# Side-chain chemistry at an antibody interface with a Levilactobacillus protein

The site examined here posed a problem of mixed chemistry. A loop bearing arginine, proline and asparagine lay among strands and helical segments where hydrophobic side chains mingled with threonines and glutamates, so a binder had to cover nonpolar surface while accommodating charges of both signs. The target was a Levilactobacillus protein of the polyketide cyclase / dehydrase and lipid transport family, possibly a single domain of it, and the binder was an antibody Fv. All structures and binding outcomes were computed, and none was measured.

Target sequence: MHQLLLTPERLSQWNPGIGTLTVRPNGWVITRSAPALNRYEILTVTATTRQVVYHSTEGRLTYLLRFDLTPQGGQTRVTEDLMLTRPVGRTLPLTLLAVNAKPAFQANLQRLAALLTKTVQ

Starting Fv: VH: DVQLQESGPSLVKPSQTLSLTCSVTGDSFIPVPWSWIRKFPGNRLEYMGFVRSGGGAYYNPSLKSRISITRDTSKNQYYLDLNSVTTEDTATYYCANLATGYWGQGTLVTVSA VL: DIVLTQSPATLSVTPGNSVSLSCRASQSVERELHWYQQKSHESPRLLIKYASTLGSGIPSRFSGSGSGTDFTLSINSVETEDFGMYFCQQIKNPHATFGGGTKLEIK

A model of the two together, with the target as the first chain:
Amino acid sequence: MHQLLLTPERLSQWNPGIGTLTVRPNGWVITRSAPALNRYEILTVTATTRQVVYHSTEGRLTYLLRFDLTPQGGQTRVTEDLMLTRPVGRTLPLTLLAVNAKPAFQANLQRLAALLTKTVQ
Amino acid sequence: DVQLQESGPSLVKPSQTLSLTCSVTGDSFIPVPWSWIRKFPGNRLEYMGFVRSGGGAYYNPSLKSRISITRDTSKNQYYLDLNSVTTEDTATYYCANLATGYWGQGTLVTVSA
Amino acid sequence: DIVLTQSPATLSVTPGNSVSLSCRASQSVERELHWYQQKSHESPRLLIKYASTLGSGIPSRFSGSGSGTDFTLSINSVETEDFGMYFCQQIKNPHATFGGGTKLEIK
């Protein structure tokens, strides 16, 4: 789990909406075809042994995505927190975007859990 | 406050391996990846490469046969090894985080018989 | 490799005047170009990121413009603390090459 999250190059394995990801000296560049809220963004990573945080900057929507990892016997509990840090322009309110974004992030977390279950078999 | 400190020998003999350590102290919340950059006499900057959170590295093609960039996340340290040095490797070596713009103070390494 | 050519190599200016520094790339780097200042015995300081975005804590007299292959760093009303070396860097490729630098010196 921790190593998978440290390796954003593998995001497409559990995040189908990620777009094109390329490695840069300052992080990972993500590009997406229209329509997309963030057609361009820079992803960087901070981590401890129990936490991985994705920092998204330089896009229309900037955010922090935090994964907390808790050992539970032979398994790992993953909790995910999304924090939006800059409002999208005046076309959409931030509260409405958060309501619509949360189900997508939950679905991606479930795909991540399924991926790890398959690799453990 | 974040502090970046390069450390290692200031004098290395030709054909030996130059080994440097970048230690990051203070606030431990610093994004990866991390870069090594050197400045030659005459103010020319050369990008050497970087290491990512997963441990993968990129190397400048002109150095690829001689360079290794690694990390120890438990110590918050980043390492540069440059093999088979010559006097042309004399430079000030910097570690840097290009996402935040933080650079170390730099360390002058002289390669001399 | 993407080659960055900076001009002029040296620029002499009287404090209070404005200047422009040029950086040209051998191929398009879109907007993935940064500008640094380096004074004697100091580490490089990030001035401009992504061609035109001011770095944290950088005075507004600094500005950047351009995209593709041609980029300009402008300093409005140069102050004595601005003298030193200026470098451009592209980050479009993993081999994030630097330009040769422009020395800004007092006239």
């Amino acid at each position: 789990m921790h190593q998978l999250l440290l390796t954003p190059e593998r995001l497409s394995q559990w995040n189908p909406g990620i777009g094109t990801l390329t490695v840069r000296p300052n992080g990972w560049v993500i590009t997406r075809s229209a329509p997309a809220l963030n057609r361009y963004e820079i992803l960087t990573v901070t981590a401890t042994t129990r936490q991985v945080v994705y920092h998204s900057t330089e896009g229309r929507l900037t955010y922090l995505l935090r994964f907390d990892l808790t050992p539970q016997g032979g398994q790992t509990r993953v909790t995910e927190d999304l924090m939006l840090t800059r409002p999208v322009g005046r076309t959409l309110p931030l509260t409405l975007l958060a309501v619509n974004a949360k189900p997508a992030f939950q679905a991606n977390l479930q795909r991540l859990a399924a991926l790890l279950t398959k690799t453990v078999q | 406050d974040v502090q970046l400190q390069e450390s290692g020998p200031s004098l290395v003999k030709p054909s030996q391996t130059l080994s440097l350590t970048c230690s990051v102290t203070g606030d431990s919340f610093i994004p990866v990846p991390w870069s090594w950059i050197r400045k030659f006499p005459g103010n020319r900057l050369e990008y050497m490469g970087f290491v990512r959170s997963g441990g993968g590295a990129y190397y400048n093609p002109s150095l690829k046969s001689r360079i290794s960039i690694t990390r120890d996340t438990s110590k918050n340290q980043y390492y540069l090894d440059l093999n088979s040095v010559t006097t042309e490797d004399t430079a000030t070596y910097y570690c840097a985080n290009l996402a935040t713009g933080y650079w170390g103070q730099g360390t002058l390494v002289t390669v001399s018989a | 490799d993407i080659v960055l050519t900076q001009s002029p190599a040296t620029l002499s200016v009287t404090p209070g005047n404005s200047v422009s520094l040029s950086c040209r790339a051998s191929q398009s780097v879109e907007r993935e170009l940064h500008w640094y200042q380096q004074k004697s015995h100091e580490s490089p300081r990030l001035l401009i990121k992504y061609a035109s975005t001011l770095g944290s804590g950088i005075p507004s007299r600094f500005s950047g413009s351009g995209s593709g292959t041609d980029f300009t760093l402008s300093i409005n009303s140069v102050e004595t603390e601005d003298f030193g070396m200026y470098f451009c860097q592209q980050i479009k490729n993993p081999h994030a090459t630097f330009g040769g630098g422009t020395k800004l010196e007092i006239k």

Numbering ran sequentially along each chain, without an antibody numbering scheme. In the starting model, the target loop from Arg24 to Gly27 met both antibody chains. CDR-H1 lay against target Val45 and Thr46, while CDR-H2 reached the helical residues Leu6 and Glu9. Each step was compared with the parent sequence, meaning the best design up to that point.

## CDR-H2 at the helix and CDR-L3 at the loop

According to the prediction for step 1, the heavy-chain S53N variant bound about as well as the parent sequence, which was retained. Ser53 in CDR-H2 had packed against target Leu6 and hydrogen-bonded to its backbone, whereas asparagine only grazed Gln3 and Leu6. Heavy-chain Val32 also lost its packing on target Val45. These contacts apparently contributed little.

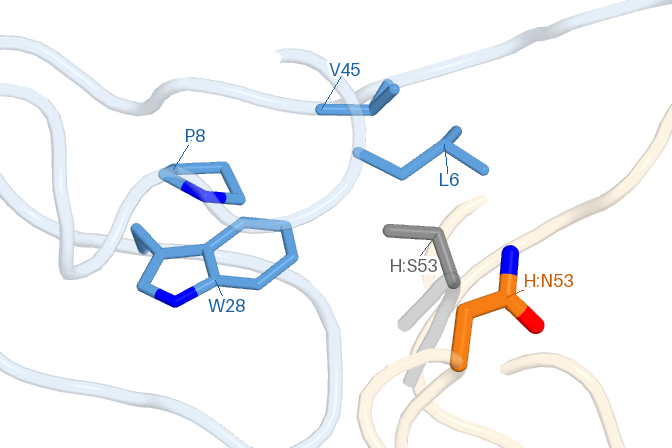
Heavy-chain S53N near target Leu6, Pro8, Trp28 and Val45, with the old side chain gray, the new one orange and target residues blue. Each close-up shows one of several predicted models, with close polar atoms joined by dashes; the text counts only contacts that most of the models share.

In step 2, heavy-chain S53T had no appreciable effect on predicted binding and was not kept. Threonine preserved the packing on target Leu6 without the hydrogen bond, again suggesting that this bond was dispensable.

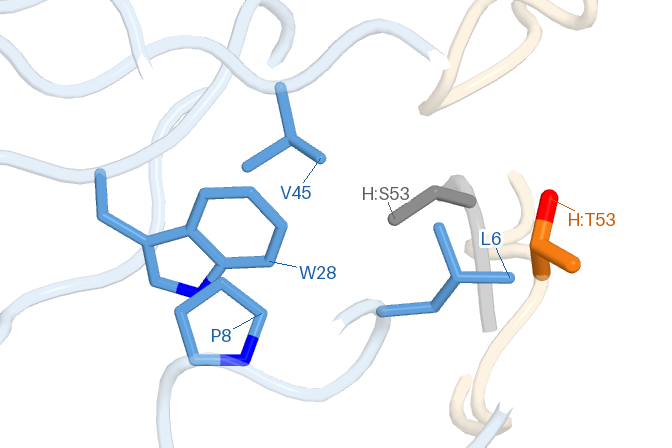
Heavy-chain S53T beside target Leu6, Pro8, Trp28 and Val45.

Step 3, light-chain I91V, left predicted affinity about level and the parent sequence unchanged. This CDR-L3 position exchanged a backbone hydrogen bond to target Arg24 for packing on Pro25 and Asn26, while heavy-chain Phe29 gained contact with target Ala47. The gains and the loss may have cancelled.

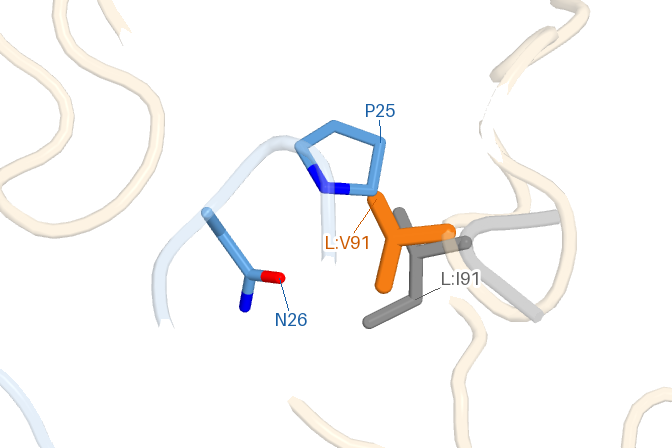
Light-chain I91V with target Pro25 and Asn26.

The light-chain K92E variant of step 4 was predicted to bind better and became the parent sequence. Lysine had placed a positive charge beside target Arg24. Glutamate kept the backbone hydrogen bond to that residue and removed the like-charge pairing, a plausible source of the gain even though no salt bridge formed. Elsewhere, heavy-chain Pro33 met target Trp28, heavy-chain Gly54 hydrogen-bonded through its backbone to target Gln3, and light-chain Ile91 packed on target Asn26.

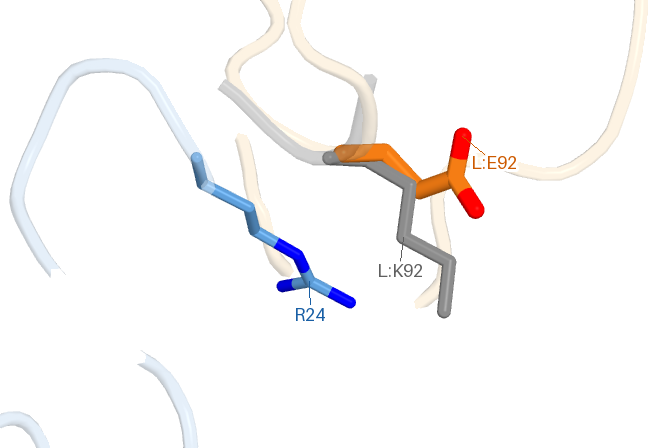
Light-chain K92E beside target Arg24.

In step 5, heavy-chain S53L weakened predicted binding and was discarded. Serine had been contacting target Leu6 and Val45, but leucine found no stable partner. The Gly54 bond to target Gln3 disappeared, as did heavy-chain Pro31 packing on target Thr44. Since asparagine and threonine had been tolerated in the earlier parent sequence, the bulkier, nonpolar leucine may have unsettled the surrounding loop.

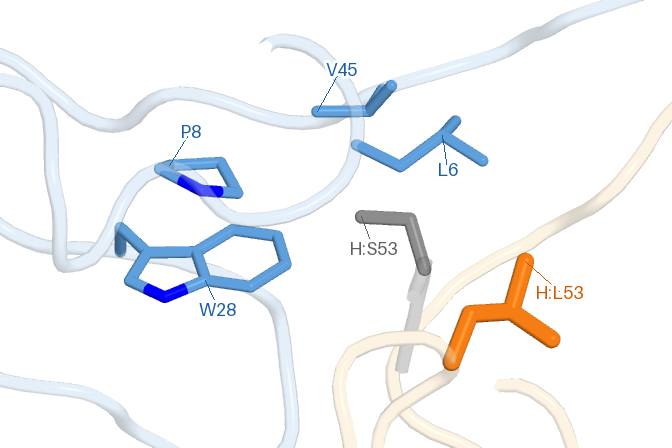
Heavy-chain S53L near target Leu6, Pro8, Trp28 and Val45.

## CDR-H1 and the aromatic contacts

Step 6 combined heavy-chain P31N, F50K and S53R with light-chain Y50A, and the large loss of predicted affinity excluded it. The variant could not be placed reliably on the target. In the parent sequence, heavy-chain Pro31 had covered target Thr44 to Thr46, heavy-chain Phe50 had covered Val23 to Pro25, and light-chain Tyr50 had hydrogen-bonded to Asn26 while packing on Ile42 and Glu58. Removing both rings and introducing lysine near Arg24 were plausible causes, although no substitution was isolated.

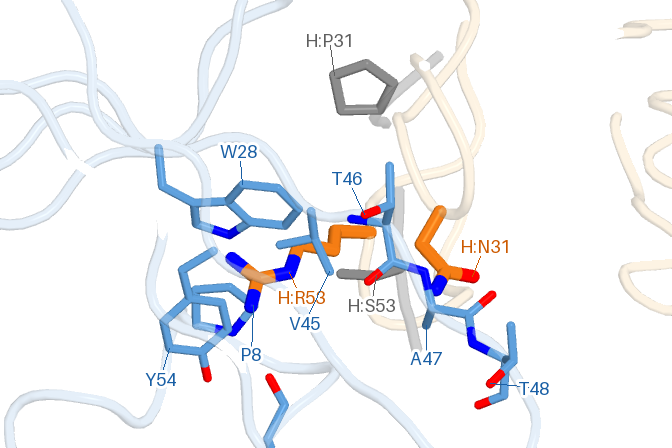
Heavy-chain P31N and S53R, laid onto the earlier design's pose, near target Trp28, Val45, Thr46 and Ala47.

In step 7, the variant carrying heavy-chain F50Y and S53D with light-chain K49R and I91P was predicted to bind far worse and was dropped. No dependable arrangement of the complex emerged. Tyrosine added a hydroxyl to the ring covering target Pro25, aspartate brought charge to the Leu6 contact, arginine altered the salt-bridge partner of Glu58, and proline constrained CDR-L3. Their effects could not be separated.

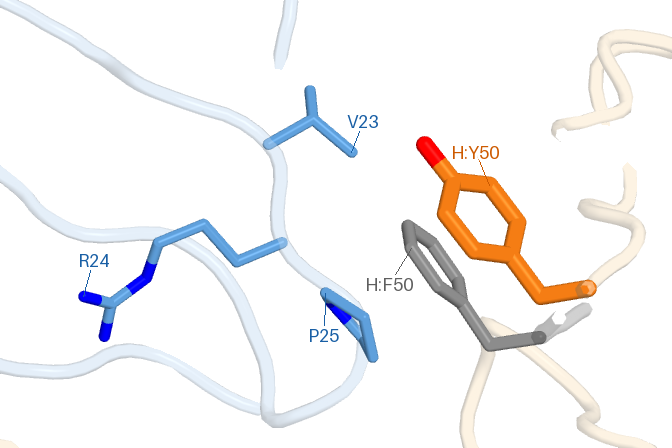
Heavy-chain F50Y with target Val23, Arg24 and Pro25.

Heavy-chain F29L, in step 8, made essentially no difference to predicted binding and was not retained. Leucine packed on target Thr46 as phenylalanine had, implying that this CDR-H1 contact did not require an aromatic ring.

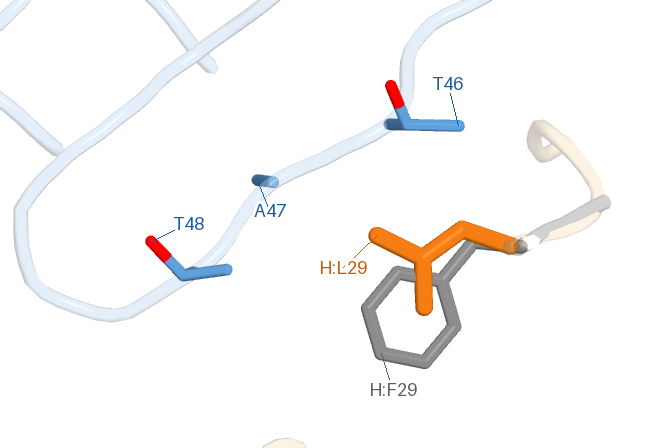
Heavy-chain F29L beside target Thr46, Ala47 and Thr48.

Step 9 joined heavy-chain F29L and F50L to light-chain K49F and Y50F, and was rejected for a large predicted affinity loss. Its binding geometry was uncertain. As F29L alone had been neutral, suspicion fell on the others, which removed the ring over target Pro25, the charge paired with Glu58 and the hydroxyl available to Asn26.

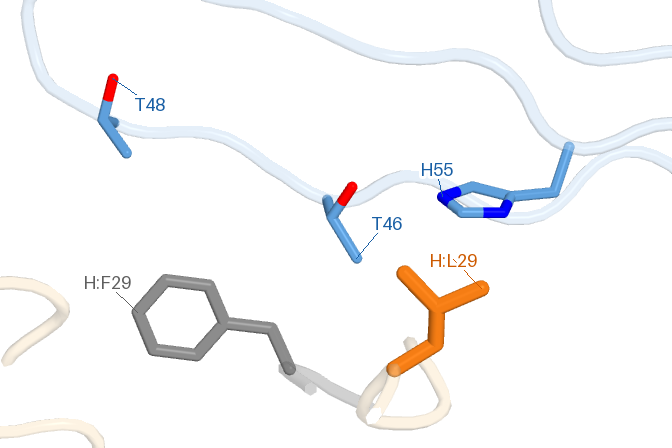
Heavy-chain F29L, laid onto the earlier design's pose, near target Thr46, Thr48 and His55.

According to the prediction for step 10, the variant with heavy-chain V32M, P33L and S35R and light-chain N93R bound far worse, so the parent sequence stood. The complex was not modelled convincingly. Val32 had made a backbone hydrogen bond with target Val45, and Pro33 had packed on Gly27 and Trp28. Ser35 and Asn93 had only skimmed target Pro25, and two long cations there, next to Arg24, may have caused crowding or repulsion.

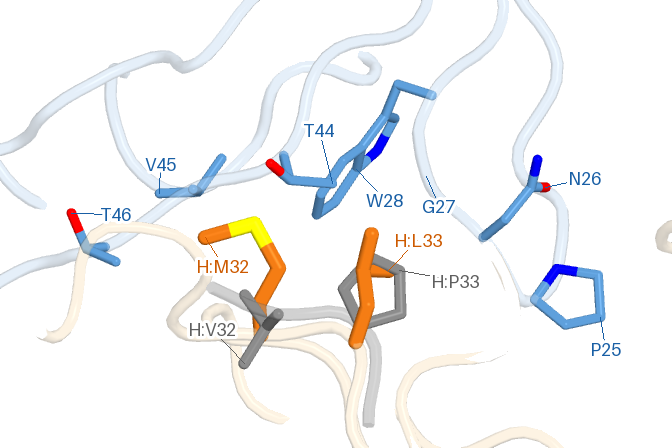
Heavy-chain P33L and V32M, laid onto the earlier design's pose, near target Gly27, Trp28 and Val45.

## The light-chain loops around Arg24 and Asn26

In step 11, heavy-chain G54D with light-chain E32Y, E92P and P94A weakened predicted binding and was set aside. Asp54 lost the bond to target Gln3 and approached the like-charged Glu9, while neighbouring heavy-chain Arg52 and Ser53 lost packing on target Trp28 and Leu6. Tyr32 kept a hydrogen bond to target Tyr40 but gave up the salt bridge with Arg24. Pro92 retained the backbone bond to Arg24, and Ala94 remained peripheral. The poorer charge pairing offered a possible explanation.

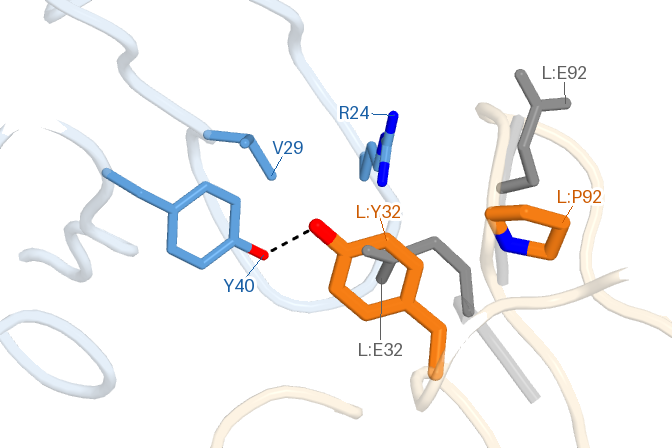
Light-chain E32Y and E92P with target Arg24, Val29 and Tyr40.

Step 12, heavy-chain S35N with light-chain Y50V, E92N and A96N, brought a large loss of predicted affinity and was not carried forward. No trustworthy complex was obtained. Valine could not reproduce the reach or hydrogen bonding of Tyr50 at target Asn26, Asn92 removed a negative charge near Arg24, and the other asparagines put amides beside nonpolar Pro25. Any of these might have contributed.

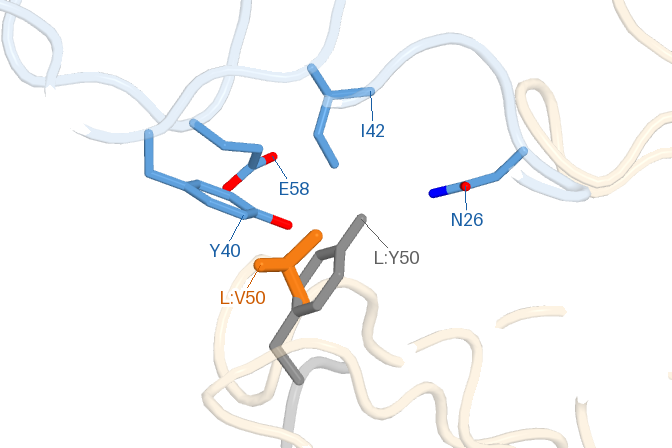
Light-chain Y50V near target Asn26, Tyr40, Ile42 and Glu58.

The step 13 variant, heavy-chain F29Y and S35G with light-chain I91Y and E92Q, was expected to bind far worse and was discarded. Its position on the target remained unresolved. Tyrosine may have been too large where Ile91 had packed on target Asn26, and glutamine neutralized the charge beside Arg24, but the heavy-chain substitutions could not be excluded as causes.

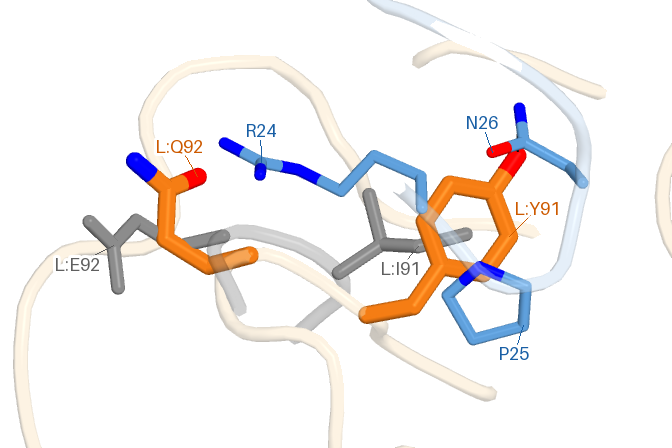
Light-chain I91Y and E92Q beside target Arg24, Pro25 and Asn26.

## The heavy-chain loops along the strand and loop

In step 14, heavy-chain F29L and V32L with light-chain E32M and I91L improved predicted binding, and all four entered the parent sequence. Leu29 still packed on target Thr46, and Leu32 kept the backbone bond with Val45. Leu91 packed on target Asn26 and added a backbone bond to Arg24. Met32 made only glancing contacts and surrendered the Arg24 salt bridge, which light-chain Glu92 took over. Heavy-chain Ser53 lost its packing on target Leu6, and light-chain Lys49 its salt bridge with Glu58. Reorganization around Arg24 may have outweighed these losses, but no single substitution could be credited.

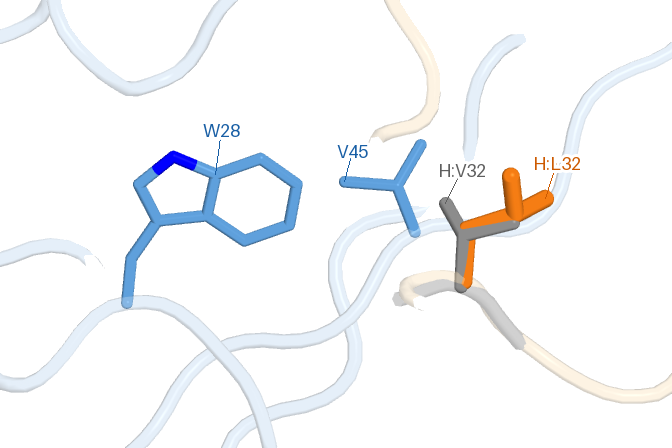
Heavy-chain V32L with target Trp28 and Val45.

Step 15 combined heavy-chain I30L, P33F and G54T with light-chain P94L, and its predicted affinity gain made it the parent sequence. Phe33 extended the coverage of proline to target Val23 and Asn26, while keeping Pro25, Gly27 and Trp28. Leu94 turned a marginal contact into packing on target Val23 and Arg24, and Thr54 exchanged backbone bonds for packing on Leu6. Leu30 formed a backbone hydrogen bond with target Ala47 as heavy-chain Leu32 lost its bond with Val45. Heavy-chain Pro31 left target Thr44 and Val45, while Leu29 gained Ala47, Thr48 and Val53. Broader nonpolar packing probably favoured the combination.

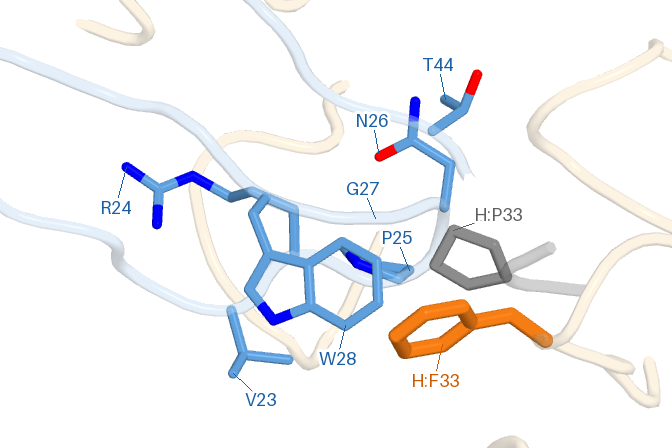
Heavy-chain P33F against target Val23, Pro25, Asn26, Gly27 and Trp28.

According to the prediction for step 16, heavy-chain A99G bound much like the parent sequence, which was kept. Alanine in CDR-H3 had packed on target Asn26 and Thr44, whereas glycine merely brushed Asn26. The methyl group evidently added little.

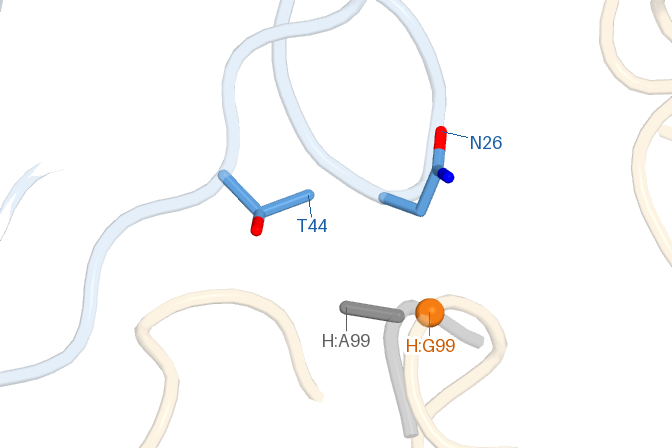
Heavy-chain A99G near target Asn26 and Thr44.

In step 17, heavy-chain P31I, L32F, F33W and R52L greatly weakened predicted binding and were rejected. Phe32 spread across more of the target, and Trp33 hydrogen-bonded to the Pro25 backbone, though it no longer reached Val23. Leu52 packed on target Trp28 but forfeited the salt bridge with Glu9. Ile31 lost target Thr46, and heavy-chain Leu29 lost Ala47, Thr48 and Val53. The larger rings may have displaced CDR-H1, with the missing charge pair adding to the cost.

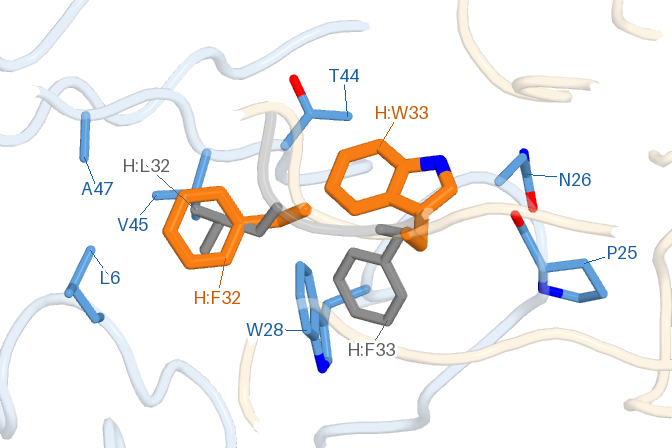
Heavy-chain F33W and L32F among target Leu6, Pro25, Trp28, Val45 and Ala47.

## The interface as a whole

The best design came from step 15, had a confidently modelled interface and was predicted to bind far better than the starting Fv. It carried heavy-chain F29L, I30L, V32L, P33F and G54T, and light-chain E32M, I91L, K92E and P94L.

Final Fv: VH: DVQLQESGPSLVKPSQTLSLTCSVTGDSLLPLFWSWIRKFPGNRLEYMGFVRSTGGAYYNPSLKSRISITRDTSKNQYYLDLNSVTTEDTATYYCANLATGYWGQGTLVTVSA VL: DIVLTQSPATLSVTPGNSVSLSCRASQSVERMLHWYQQKSHESPRLLIKYASTLGSGIPSRFSGSGSGTDFTLSINSVETEDFGMYFCQQLENLHATFGGGTKLEIK

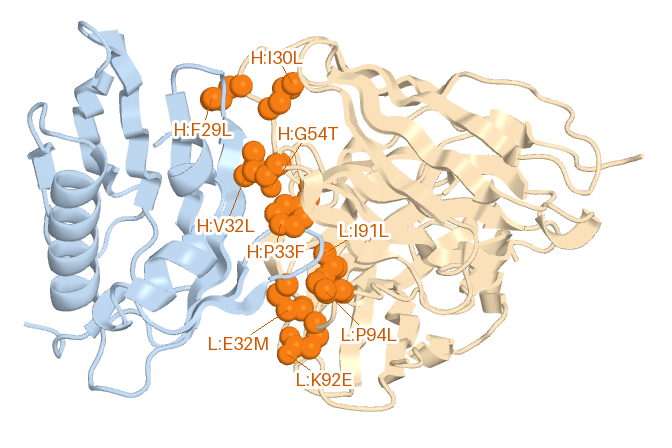
The whole final complex, with the target pale blue, the binder pale orange and side chains differing from the start as orange spheres.

The predictions favoured enclosing target Val23 to Trp28 with hydrophobic side chains, namely phenylalanines at heavy-chain 33 and 50, and methionine at light-chain 32 with leucines at 91 and 94. Along target Val45 to Thr48, they favoured leucines at heavy-chain 29, 30 and 32, with backbone pairing to Ala47. Polar partners completed the interface: light-chain Glu92 for target Arg24, heavy-chain Arg52 for Glu9 and light-chain Tyr50 for Asn26. Of these preferences, only the advantage of glutamate over lysine at light-chain 92 was isolated by a single substitution.

The predictions disfavoured positive charge beside target Arg24 and leucine at heavy-chain 53. Less certainly, because the evidence came from combinations, they argued against an acid near target Glu9, replacing either chain's aromatic residue 50 or heavy-chain Arg52, and enlarging heavy-chain 32 and 33 beyond leucine and phenylalanine.